Shaping a nanobody against a plant lipid-transfer protein

A methionine at the end of a helix marks this site on a non-specific lipid-transfer protein from Acalypheae, and the starting nanobody gathers nonpolar side chains from CDR1 and CDR3 around it.

Target sequence: MRHLAGLLTILMLILGSAAGDPLPPCTVIVNQLNPCVPFLTRNVATPSQTCCGGVRYLANYSSSKGDRISICQCIEGSQSMFPLIDFSLISNLPASCSVPITLPKITPTFDCSTV

Starting nanobody: QVQLQESGGGLVQAGGSLRLSCAASGNIDDFFVMGWYRQAPGKERELVASILNNGITLYADSVKGRFTISRDNAKNTVYLQMNSLKPEDTAVYYCAAFGLSTKSSRASPGAITGYWGQGTQVTVSS

Every structure here is a prediction, and every outcome is computed from it rather than measured. Numbering is sequential along each chain, without an antibody scheme. Each candidate is compared with its parent, the best design so far.

1. What does I112->A do in the binder's CDR3? Result: Predicted affinity rises, and this candidate becomes the parent. Alanine touches target M81, as isoleucine does. Elsewhere, binder P109 leaves target Q73, while binder S101 and S104 gain backbone hydrogen bonds with target T27 and C26. The smaller side chain may let the loop settle differently.

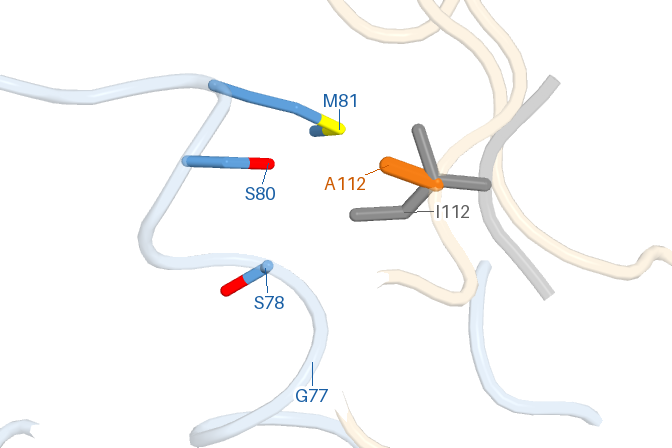
I112->A near target G77, S78, S80 and M81, with the old side chain gray, the new one orange and target residues blue. Each close-up shows one of several predicted models, with close polar atoms joined by dashes; the description keeps to bonds found in a majority of the models.

2. How do S105->N, S108->G and G114->E fare together in CDR3? Result: They raise predicted affinity, and all are kept. Where serine meets only target L23, binder N105 hydrogen-bonds to the backbone of L23 and P24 and rests against P25 and S70. Binder G108 has no lasting contact, and E114 grazes target S80. Asparagine is a plausible contributor, but no change is isolated.

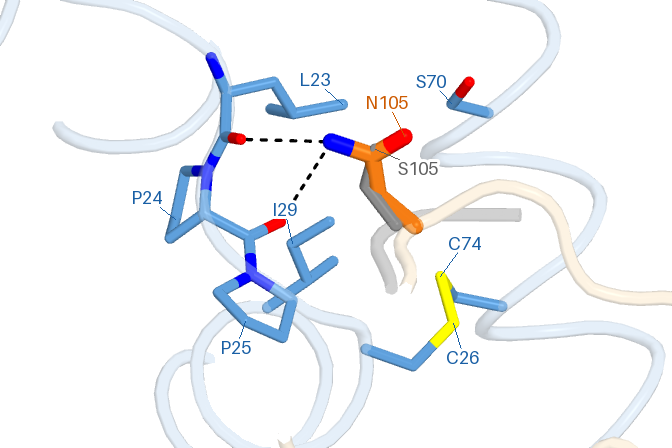
S105->N beside target L23, P24, P25 and S70.

3. What follows from I56->N in CDR2? Result: Predicted affinity falls, so the parent stays. Isoleucine lies against target V37 and P38, whereas asparagine only brushes target N34. A polar amide probably makes a poor cover for this nonpolar patch.

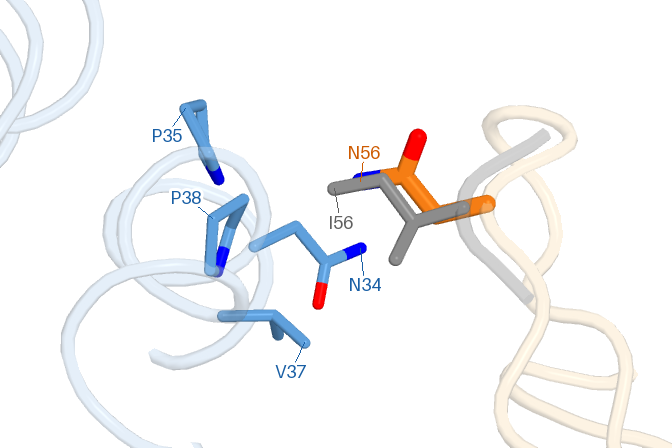
I56->N with target N34, P35, V37 and P38.

4. What if N54->D and L58->P in CDR2 accompany S104->A in CDR3? Result: Predicted affinity falls sharply. Binder D54 presses closer to target N34, and P58 retains contact with target V37, but CDR3 loses its backbone bonds to target C26 and T27. Proline may distort the binder's strand, or alanine may shift the loop; the changes cannot be separated.

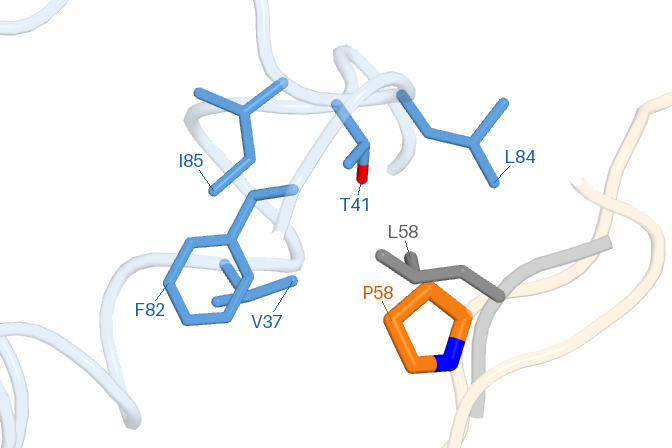
L58->P among target V37, T41, F82 and L84.

5. How does T102->F in CDR3 compare? Result: This candidate falls below the parent in predicted affinity. Both side chains touch target T27, but binder S101 loses its backbone bond there, and binder F32 slips from target N34 and F82. The bulky ring may nudge the binder out of position.

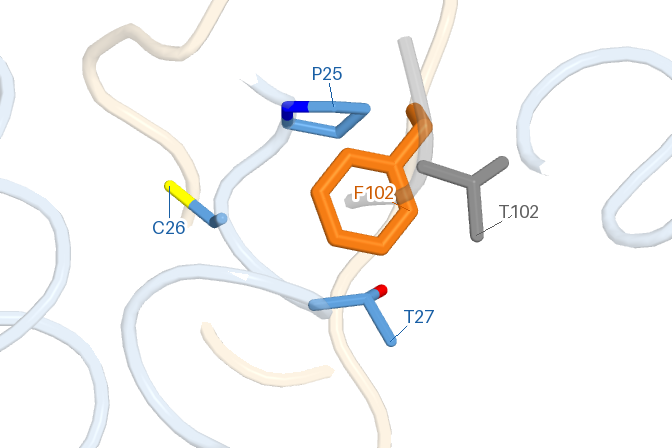
T102->F beside target P25, C26 and T27.

6. What comes of combining N53->M and I56->L in CDR2 with T102->P in CDR3? Result: There is a large fall in predicted affinity. Methionine gives up asparagine's hydrogen bonds to target N31 and N34, and proline loses contact with target T27. Leucine still covers target V37 and P38. Losing the amide pairing is a plausible cost, though no single change can be blamed.

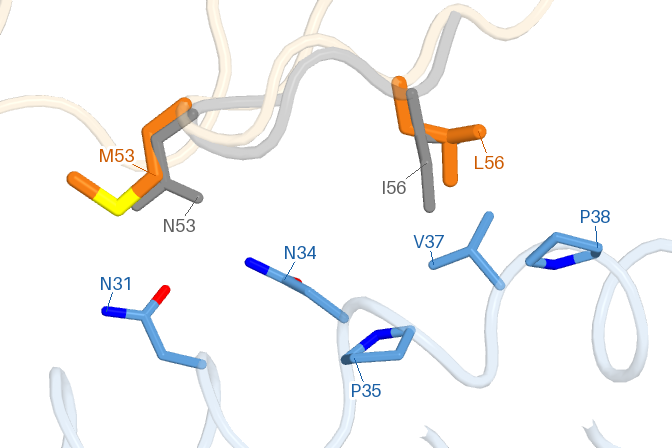
I56->L and N53->M with target N31, N34, V37 and P38.

7. What is the effect of N105->L in CDR3? Result: Predicted affinity falls. Leucine holds none of asparagine's contacts around target L23 and S70, and binder S104 loses its backbone bond to target C26. The side chains are similar in size, which suggests that the amide's hydrogen bonding matters.

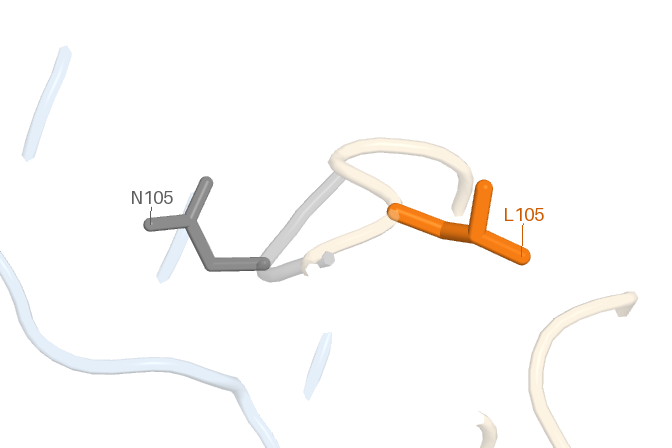
N105->L, with the old binder laid onto the new pose.

8. Where does A107->Y in CDR3 lead? Result: Predicted affinity is about the same, and the parent stays. Alanine touches target C74; tyrosine instead meets Q73 and G77, hydrogen-bonding to the latter's backbone. Binder V33 loses contact with target M81, which may offset the gain.

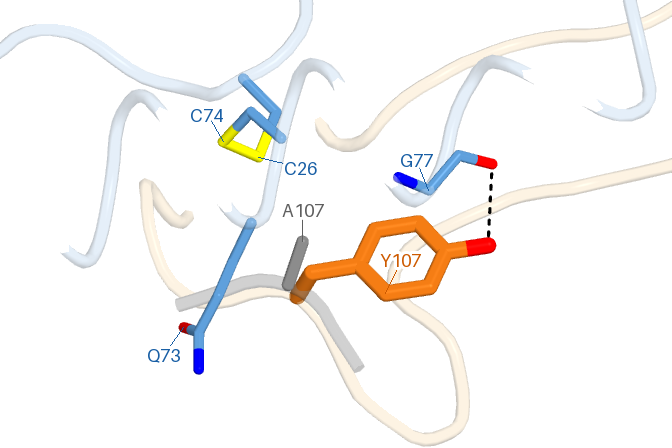
A107->Y near target C26, Q73, C74 and G77.

9. What about N105->Y in CDR3? Result: The change brings a fall in predicted affinity. Tyrosine lies along target L23, P24 and P25 without asparagine's hydrogen bonds, and binder S101 and T102 lose their interactions with target T27. As with leucine, nonpolar surface seems a poor substitute for a compact polar group beside exposed backbone.

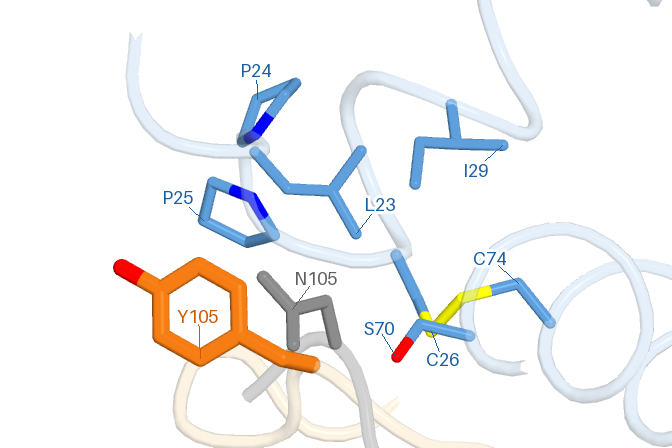
N105->Y beside target L23, P24, P25 and S70.

10. How does Y59->I in CDR2 combine with L100->I and A107->Y in CDR3? Result: Predicted affinity falls. Binder I59 still skims target L84, I100 keeps leucine's partners, and Y107 again bonds to target G77. Binder V33 leaves target M81, and binder N105 loses its bond to target S70. Since A107->Y alone is neutral, the other changes or the combination probably bear the cost.

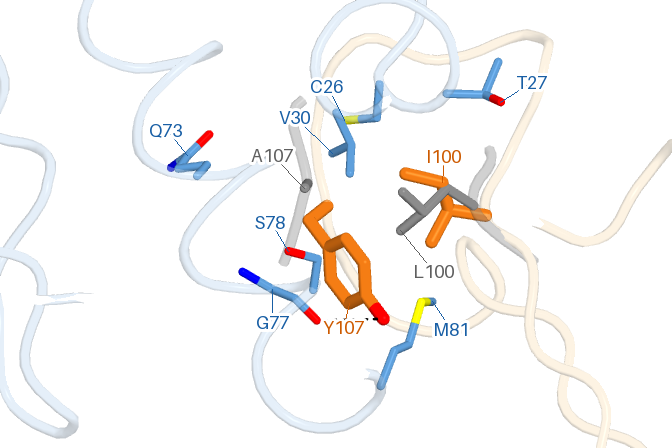
L100->I and A107->Y with target C26, T27, V30, G77 and M81.

11. What happens with L52->Q in CDR2? Result: Predicted affinity falls steeply. Leucine spans target N34, V37 and F82. Glutamine gains a hydrogen bond to N34 but leaves V37, while binder N53 loses its bonds to target N31 and N34. The new amide may both compete with its neighbor and thin the nonpolar packing.

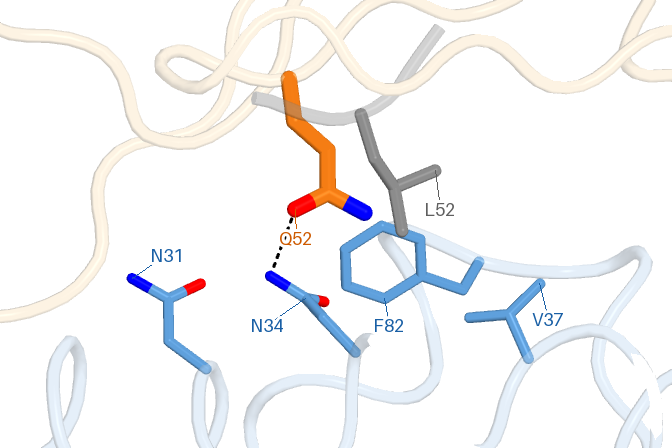
L52->Q among target N31, N34, V37 and F82.

12. What does Y59->W do in CDR2? Result: Predicted affinity holds roughly steady, and the change is not kept. Either ring only grazes target L84, so this position appears peripheral. A new contact between binder I56 and target P35 brings no evident benefit.

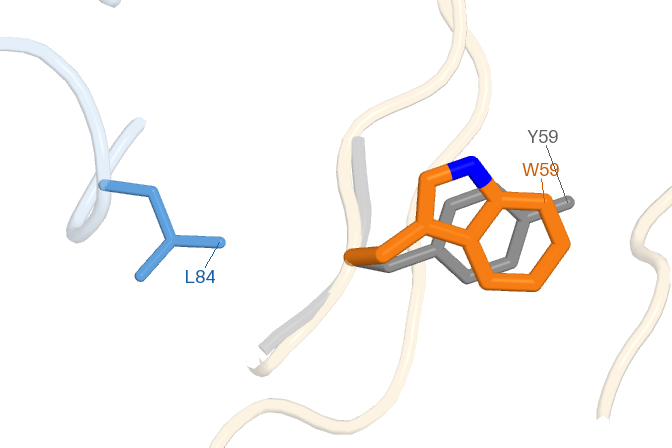
Y59->W beside target L84.

13. How does V33->L fare in CDR1? Result: Predicted affinity hardly moves, leaving the parent in place. Leucine covers target M81 and F82 as valine does, apparently filling the same nonpolar role. Contacts gained by CDR3 may balance those lost by CDR2.

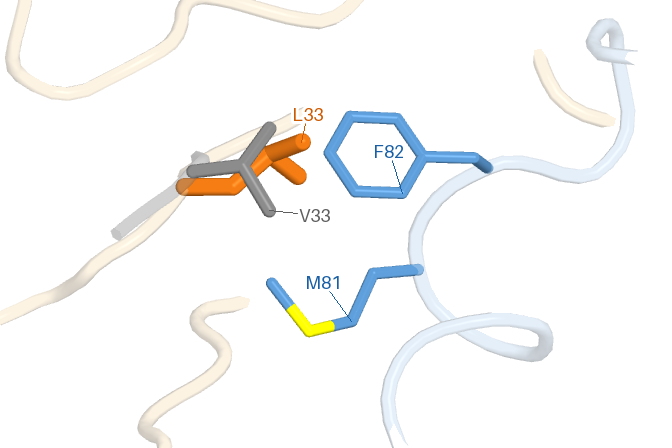
V33->L with target M81 and F82.

14. What follows from F32->M in CDR1? Result: Predicted affinity rises, making this candidate the parent. Methionine keeps target V30 and M81, adds T27 and releases N31, N34 and F82. Binder L100 trades target T27 for S78, and binder P109 reaches target E76. A flexible chain may fit better than a rigid ring, though the contacts alone do not explain the gain.

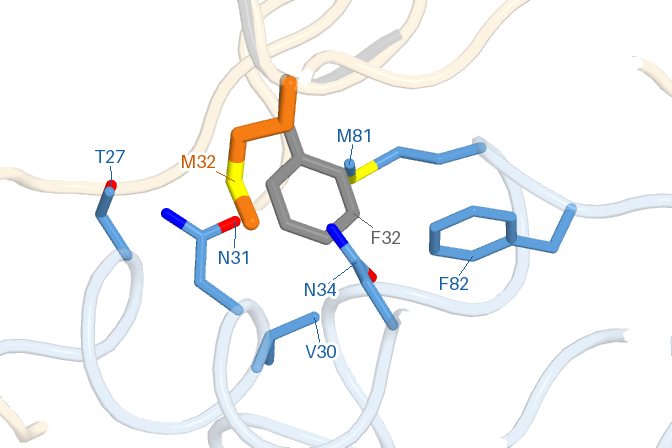
F32->M among target T27, V30, N31, N34, M81 and F82.

15. What is the effect of S104->T in CDR3? Result: Predicted affinity is essentially unchanged, and the parent stays. Both residues bond to target C26 backbone to backbone, which probably makes the extra methyl group unimportant.

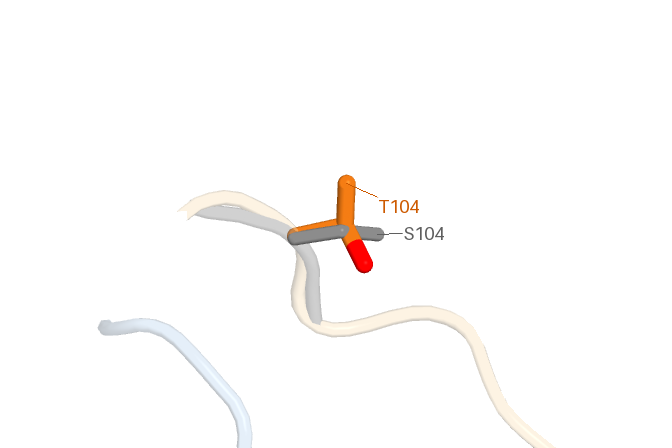
A close-up of S104->T in the binder.

The best design is candidate 14, which carries F32->M, S105->N, S108->G, I112->A and G114->E. Its predicted affinity is far above that of the start, and its interface is modelled with confidence.

Final nanobody: QVQLQESGGGLVQAGGSLRLSCAASGNIDDFMVMGWYRQAPGKERELVASILNNGITLYADSVKGRFTISRDNAKNTVYLQMNSLKPEDTAVYYCAAFGLSTKSNRAGPGAATEYWGQGTQVTVSS

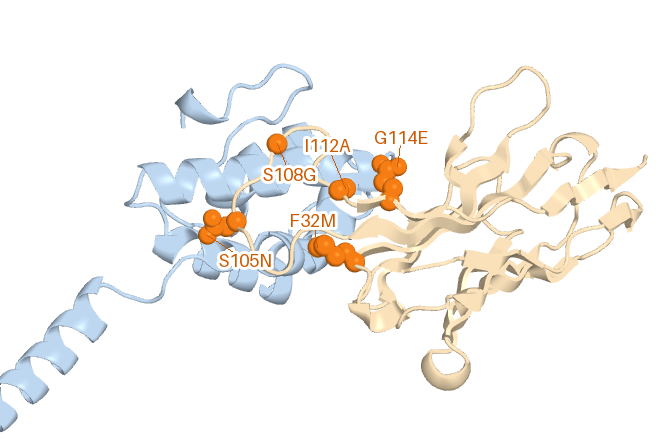
The whole final complex, with the target pale blue, the binder pale orange and side chains that differ from the start as orange spheres.

What does this target want from a binder? The predictions favor nonpolar cover for target M81 from binder M32, V33, F98, L100 and A112. Bulk is not essential: methionine is preferred to phenylalanine at 32, and alanine to isoleucine at 112. They also favor aliphatic side chains at binder 52, 56 and 58 over target V37, with binder L47 against target P83 and L84.

Polar groups are favored where they have partners: binder N53 with target N31 and N34, and binder N105 with the backbone of target L23. Binder E114 bonds to target S80, though its own contribution is untested. Binder S101 and S104 should keep their backbone pairing with target T27 and C26. The predictions argue against amides at binder 52 or 56, phenylalanine at 102, and leucine or tyrosine at 105. Prolines at 58 and 102 are also suspect, although each appears only alongside other changes.